# Mutating a minibinder against D-aminoacyl-tRNA deacylase

The target is D-aminoacyl-tRNA deacylase from Chloroflexota.

Target sequence: MRFLIQKVSSAEVSVEKNIIGKIEDGLCVFVGYKNNDTIEDINYLVNKLVNMRIFPNENKTKYFDKSILETKYKILLISQFTLYADNKKGRRPSFLLAAKSEIAKNLYKTTIELMRSYNIPLETGKFQAMMEIKLVNIGPTTIMIDSDDKNYTS

Starting binder: DPEKYFFFLTKDAKTKDGIPFRVFFEYDSKKKTLLVLAVDKDKFDPFLFPVKASGVKKKDIDVEVTELGKDHFKLTVLVKGKKDIDLDLKKKN

In silico complex, binder last:
């Protein structure tokens, strides 16, 4: 399971030219699932995300001091299976590592429910829809985290 | 019924004193595993337990939470027709 995390001053998702989710300051989070992902992978990444210290303190003496739990900021969560693009062979990306639609849908629903249990304001896209994402990345700050990292602890 | 073999389930539970928990289940009959993730909704402390289980039905699962002491809880997973599963939820100080 993968999160691509962008710190934003604004982000919005549109389907057929209609805005279906919008945030101001916060995180735009793209999520990808692979076939062997479970709620263990969801728990690992959601925990990493909500505790990640990527916001400044009140007096702005530290740029990376507060987690999102210590703010009033929101998450925009976007399903993105192309985070599992495999480009090792040929010019066309392969997506064979990405979870099948039925599995990915259940993992996505569980991810939303787990994030909401942390009482973080959450906006979402539409699963499997063609979406347009407009965002302003601040910093820029872009961080990738992968749940397979839980298997490489020293 | 595809839910014989694989399902997700969410249950809410409270202690006697009203401490709220949300409990997530994932069952996979191929792995013979029931994954149990308990979240204390007020303190955001997740507890994850992989439990060996077979023949579990989604409709047959219920959950209870009992406070054993300060920041120490027992999660009882009730599975109809099977022995109760007690899981120890001990928070770090």
């Amino acid at each position: 399971m993968r999160f691509l995390i962008q710190k934003v001053s604004s982000a919005e998702v549109s389907v057929e030219k209609n805005i279906i989710g919008k945030i101001e300051d916060g995180l735009c989070v793209f999520v990808g699932y692979k076939n062997n992902d479970t709620i263990e992978d969801i728990n690992y990444l959601v925990n990493k995300l909500v505790n990640m210290r990527i916001f400044p303190n009140e007096n702005k003496t530290k740029y990376f001091d507060k987690s999102i739990l210590e703010t009033k900021y929101k998450i925009l969560l976007i399903s993105q299976f192309t985070l599992y693009a495999d480009n090792k062979k040929g010019r066309r990306p392969s997506f064979l590592l990405a979870a099948k639609s039925e599995i990915a849908k259940n993992l996505y629903k569980t991810t939303i429910e787990l994030m909401r249990s942390y009482n973080i304001p959450l906006e979402t896209g539409k699963f499997q829809a063609m979406m347009e994402i407009k965002l302003v990345n601040i910093g820029p700050t872009t961080i990738m985290i992968d749940s397979d990292d839980k298997n490489y602890t020293s | 019924d595809p839910e014989k073999y694989f399902f997700f389930l969410t249950k809410d539970a409270k202690t006697k004193d009203g401490i709220p928990f949300r409990v997530f289940f994932e069952y996979d009959s191929k792995k013979k595993t029931l994954l149990v993730l308990a979240v204390d909704k007020d303190k955001f402390d997740p507890f994850l337990f992989p439990v060996k289980a077979s023949g579990v039905k989604k409709k047959d699962i219920d959950v209870e939470v009992t406070e054993l002491g300060k920041d120490h809880f027992k999660l009882t997973v009730l599975v109809k027709g099977k022995k109760d599963i007690d899981l120890d939820l001990k928070k770090k100080n």

All structures and binding outcomes here are predictions from modelled complexes, not measurements.

## The binder's strands

Q: Do the binder mutations R22D and V39R together favour or disfavour binding?

A: They are predicted to disfavour it, so the starting binder remains the template, the best design so far. Strand 2 trades a positive charge for a negative one, and strand 3 trades a small hydrophobic residue for a long, positive one. Neither design can be placed reliably on the target, so contacts offer no explanation.

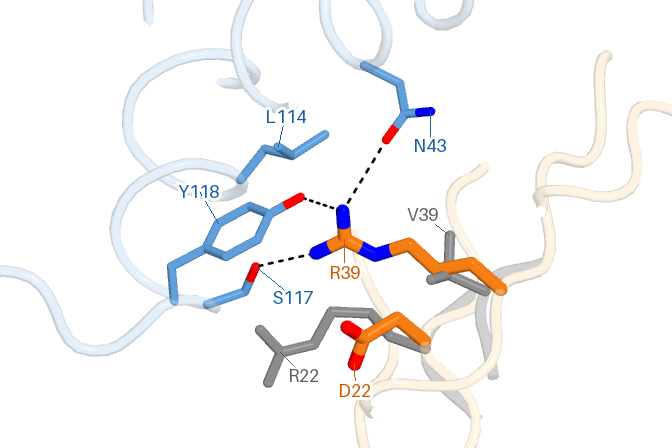
R22D and V39R in superimposed binders near target N43, L114, S117 and Y118, with old side chains gray, new ones orange and target residues blue. In every panel, a dashed line is a polar contact in that particular model; the text follows the consensus of the predictions, so the two can differ.

Q: Does binding get better or worse with F24Y and F44D?

A: Worse, the prediction says. Position 24 on strand 2 gains a hydroxyl, and position 44 on strand 4 swaps its ring for a short acid. Losing hydrophobic surface may hurt, but the binding geometry is uncertain before and after.

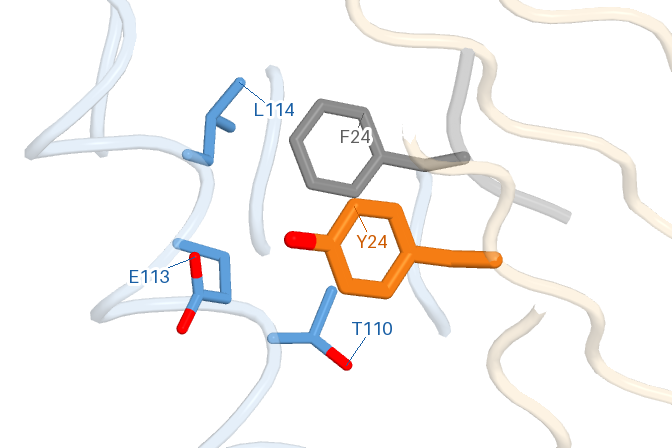
F24Y beside target T110, E113 and L114.

Q: The T10G variant and the template bind about equally. True or false?

A: False; the variant is expected to bind worse. Glycine removes a side chain from strand 1 and may loosen the sheet, though there is no dependable complex to check this against.

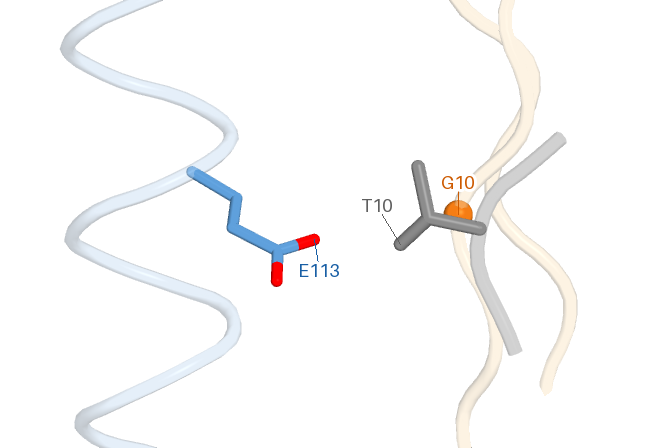
T10G beside target E113.

Q: Does combining L35I with F44L help or hinder binding?

A: It does neither in the prediction, and the template stays. Both positions, on strands 3 and 4, remain hydrophobic, and the binder's placement remains unresolved.

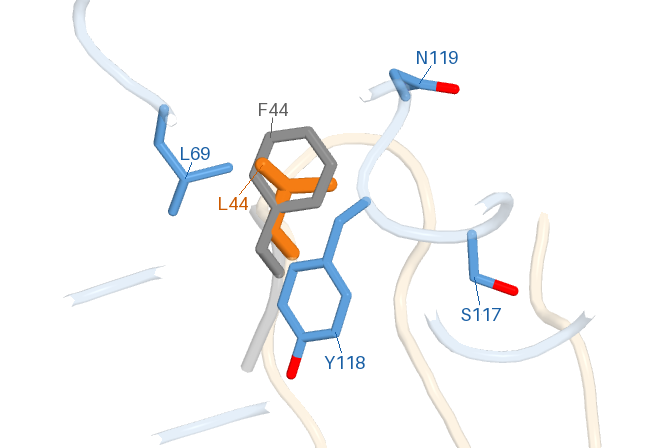
F44L near target L69, S117, Y118 and N119.

Q: Is binding stronger or weaker with T10Y?

A: Weaker, as computed, again without trustworthy contacts. Since both glycine and bulky tyrosine fall short, strand 1 may prefer threonine's compact, polar side chain here.

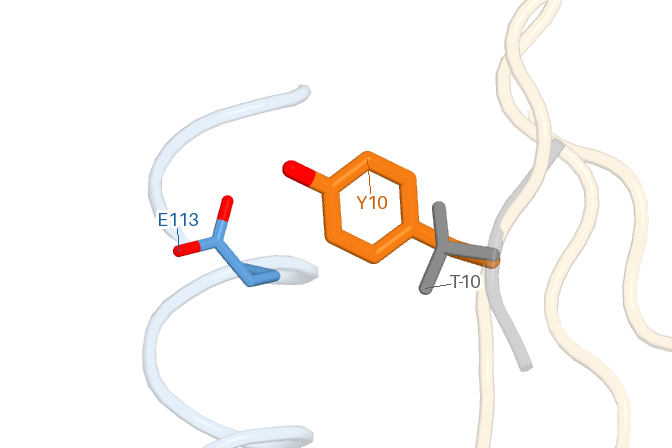
T10Y beside target E113.

Q: L35I with L37T leaves binding about the same. True or false?

A: False; predicted binding is worse. Both mutations lie on strand 3, and the variant has no settled position on the target. L35I also appears in a neutral pair, which casts suspicion on the smaller, more polar T37 without proving it responsible.

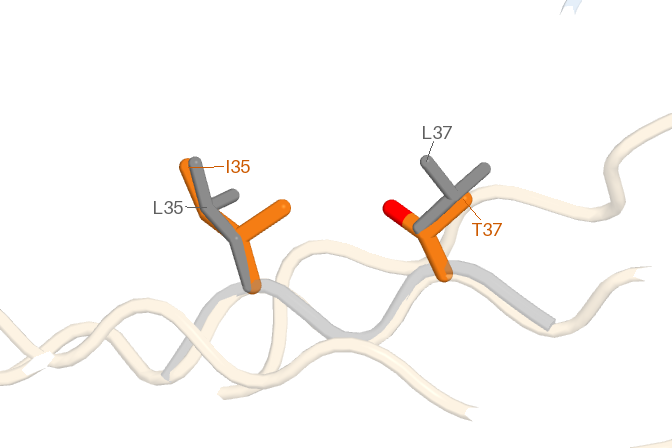
L35I and L37T in superimposed binders.

## The binder's N-terminal end and strand 2

Q: Do E3A and F6I together favour or disfavour binding?

A: They greatly favour predicted binding, and this variant becomes the template. The binder now takes a well-defined position, with its loop residue A3 against target E102 and its strand 1 residue I6 against target I103. Alanine may remove repulsion between two glutamates, while isoleucine may fit this target helix better than a broad ring. Neither mutation can be credited alone.

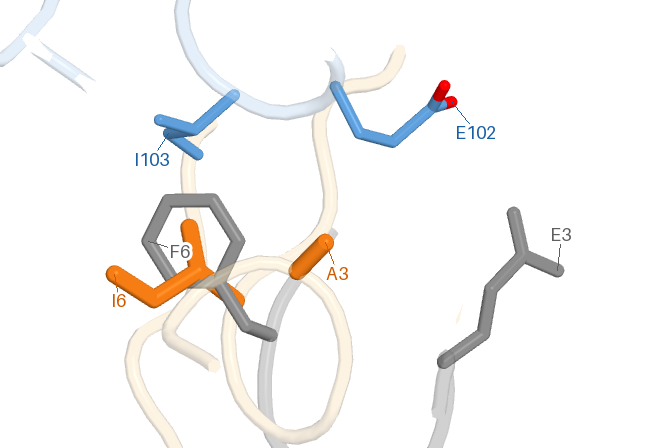
E3A and F6I in superimposed binders near target E102 and I103.

Q: Does binding improve or decline with I6V and E26Y?

A: It is predicted to decline sharply. In the template, binder I6 touches target I103, while binder E26, on strand 2, rests against target T38 and I39 and hydrogen-bonds to the I39 backbone. The variant no longer docks convincingly. Valine may be too short, or tyrosine unable to reproduce that hydrogen bond.

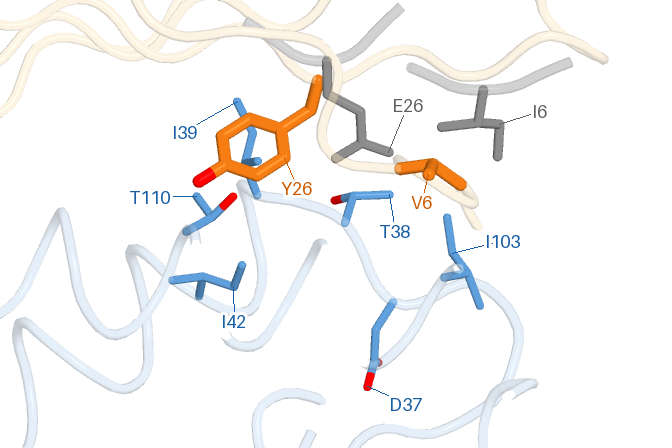
I6V and E26Y in superimposed binders near target T38, I39 and I103.

Q: The E26Q variant binds about as well as the template. True or false?

A: False; it is expected to bind better and becomes the template. Binder Q26 keeps the contacts with target T38 and I39, including the backbone hydrogen bond, so contacts alone do not explain the gain. Glutamine has the same reach without the negative charge, which plausibly suits a patch flanked by target D37 and E40.

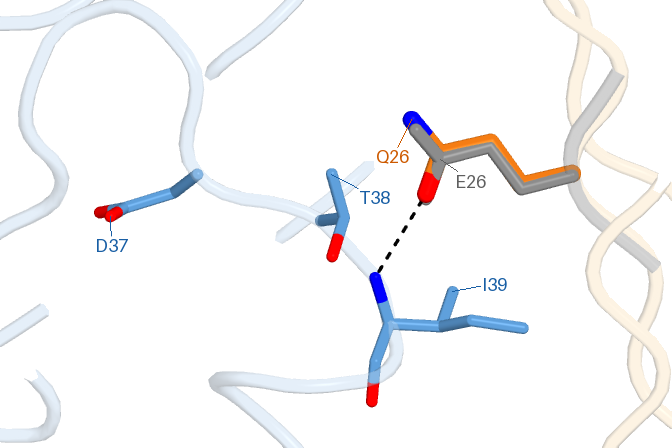
E26Q beside target D37, T38 and I39.

Q: Does I6L help or hinder binding?

A: It hinders modelled binding, so the binder keeps I6. Leucine still meets target I103, but binder A3 loses its contact with target E102. Moving the side chain's branch point may shift the neighbouring loop.

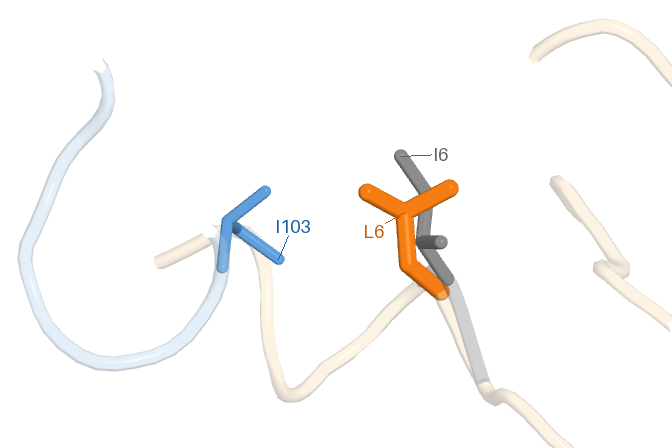
I6L beside target I103.

Q: Is binding better or worse with P2Y?

A: Worse, by prediction. Binder P2, in a loop, lies against target I103. Tyrosine keeps that contact and also reaches target N36, while binder A3 gains contact with target I103. These additions do not explain the decline; proline's rigidity may be worth more than the extra surface.

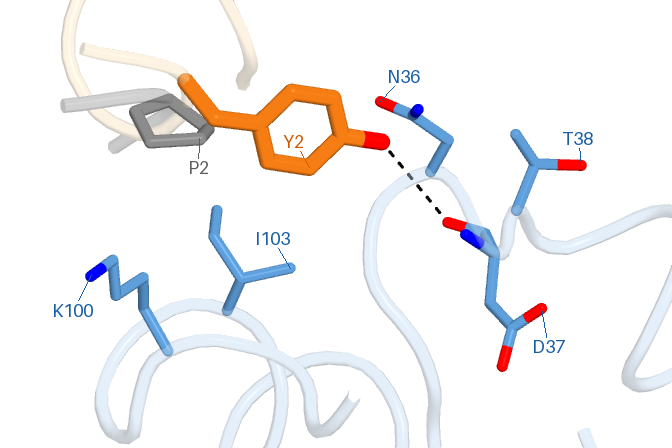
P2Y near target N36, D37, T38, K100 and I103.

## Strands 2 to 4 and their surroundings

Q: F24Y with F44N makes little difference to binding. True or false?

A: False; computed binding is worse. Binder F24 lies against target T110, E113 and L114, whereas tyrosine loses L114. Binder F44 spans target S117, Y118 and N119, whereas asparagine retains only Y118. Both variants containing F24Y fare worse, suggesting that the hydroxyl fits poorly, but each also changes position 44.

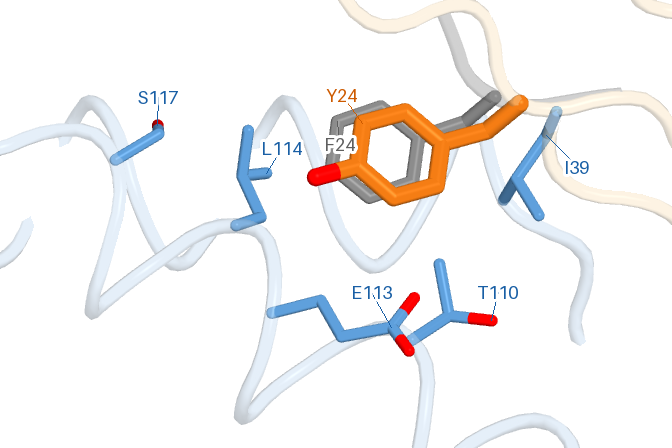
F24Y near target I39, T110, E113, L114 and S117.

Q: Does Q26L favour or disfavour binding?

A: It strongly disfavours predicted binding. Binder Q26 sits against target T38 and I39, but with leucine the complex becomes uncertain altogether. Leucine's side chain cannot hydrogen-bond to the target's I39 backbone, which suggests that this bond helps anchor the binder.

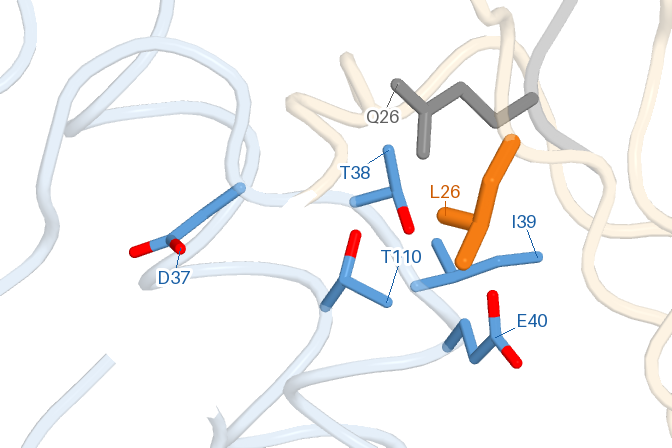
Q26L in superimposed binders near target D37, T38, I39 and E40.

Q: Does binding get stronger or weaker with K41L and F44K?

A: Stronger, as modelled, and both mutations enter the template. The binder's loop residue K41 only grazes target S117 and N119, whereas leucine settles against S117. Binder K44 keeps phenylalanine's contact with target Y118 but gives up S117 and N119. Closer packing at 41 may help, and lysine's long chain can suit an aromatic neighbour, but their contributions are not separated.

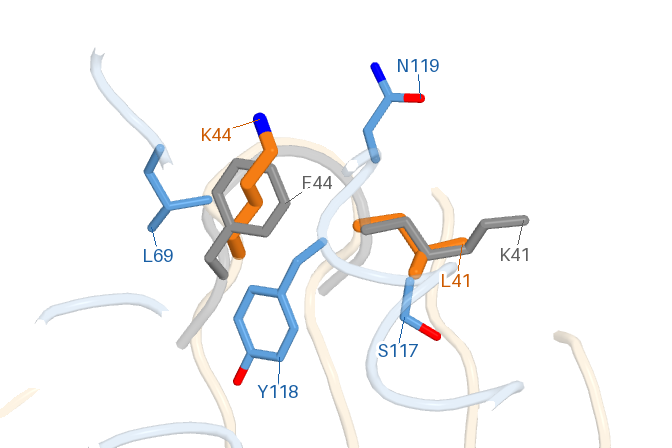
K41L and F44K near target L69, S117, Y118 and N119.

Q: A variant with V39K and L41G binds about as well as the template. True or false?

A: True, according to the prediction, so the template stays. Binder V39 merely brushes target L114 and S117, while lysine lies against target L114 and Y118 and hydrogen-bonds to the S117 backbone. Hydrogen bonds also appear from binder R22 to the target's E113 backbone and from binder D45 to target N47. However, binder G41 only skims target S117 and N119, and binder K44 loses target Y118. The gains and losses may cancel.

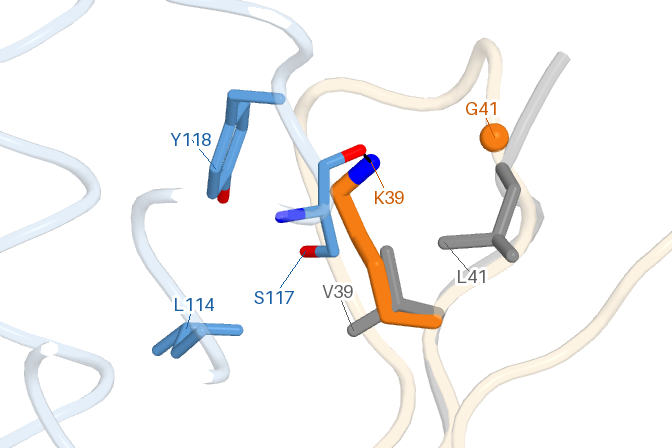
V39K and L41G near target L114, S117 and Y118.

Q: Do Q26T and L41Y together help or hinder binding?

A: They are expected to hinder it severely. The template holds its Q26 against target T38 and I39 and its L41 against target S117, but the variant finds no reliable placement. Threonine may be too short to reach the target's I39 backbone, although the bulky tyrosine could also interfere.

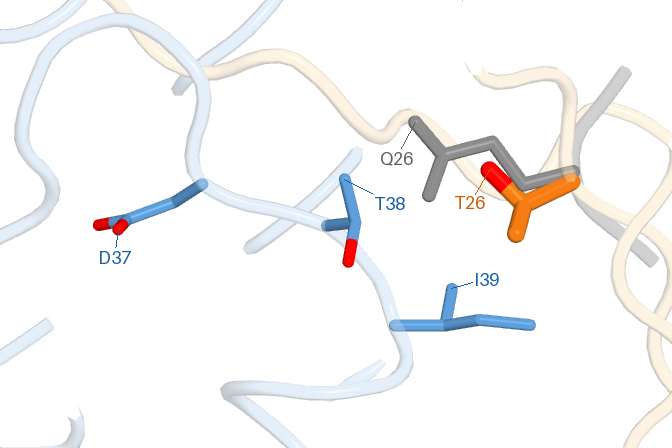
Q26T in superimposed binders near target D37, T38 and I39.

## The whole interface

The best design carries E3A, F6I, E26Q, K41L and F44K. It has a confidently modelled interface and is predicted to bind far better than the starting binder.

Final binder: DPAKYIFFLTKDAKTKDGIPFRVFFQYDSKKKTLLVLAVDLDKKDPFLFPVKASGVKKKDIDVEVTELGKDHFKLTVLVKGKKDIDLDLKKKN

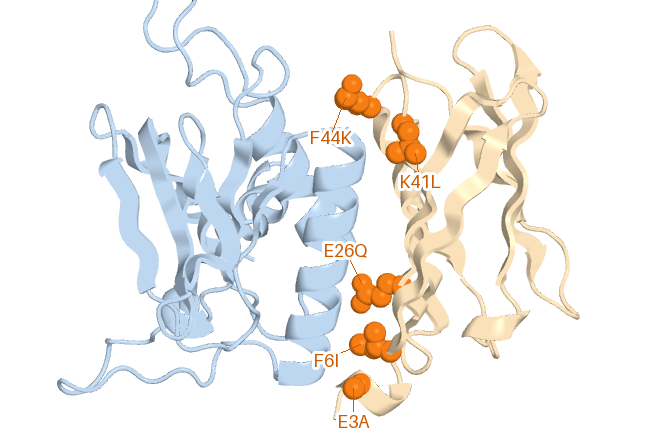
The final complex, with the target pale blue, the binder pale orange and side chains that differ from the start as orange spheres.

The predictions favour glutamine at binder position 26, uncharged and long enough to hydrogen-bond to the target's I39 backbone. Against target E102 and I103, they favour the binder's rigid P2, small A3 and branched I6. Near target S117 and Y118, they favour hydrophobic L41 paired with long, positive K44 on the binder.

The binder's hydrophobic strand residues fill out the interface: F8 meets target I39, N106 and L107; F24 meets target T110, E113 and L114; L35 meets target T38 and I39; and L37 meets target N43 and L114. Binder T10 and R22 add hydrogen bonds to target E113 and S117, respectively.

On the binder, the predictions argue against leucine at 6 or 26, tyrosine at 2, and glycine or tyrosine at 10. Paired mutations also warn, less conclusively, against tyrosine or threonine at 26 and added polarity at 24 or 37. Extra contacts alone do not ensure better predicted binding.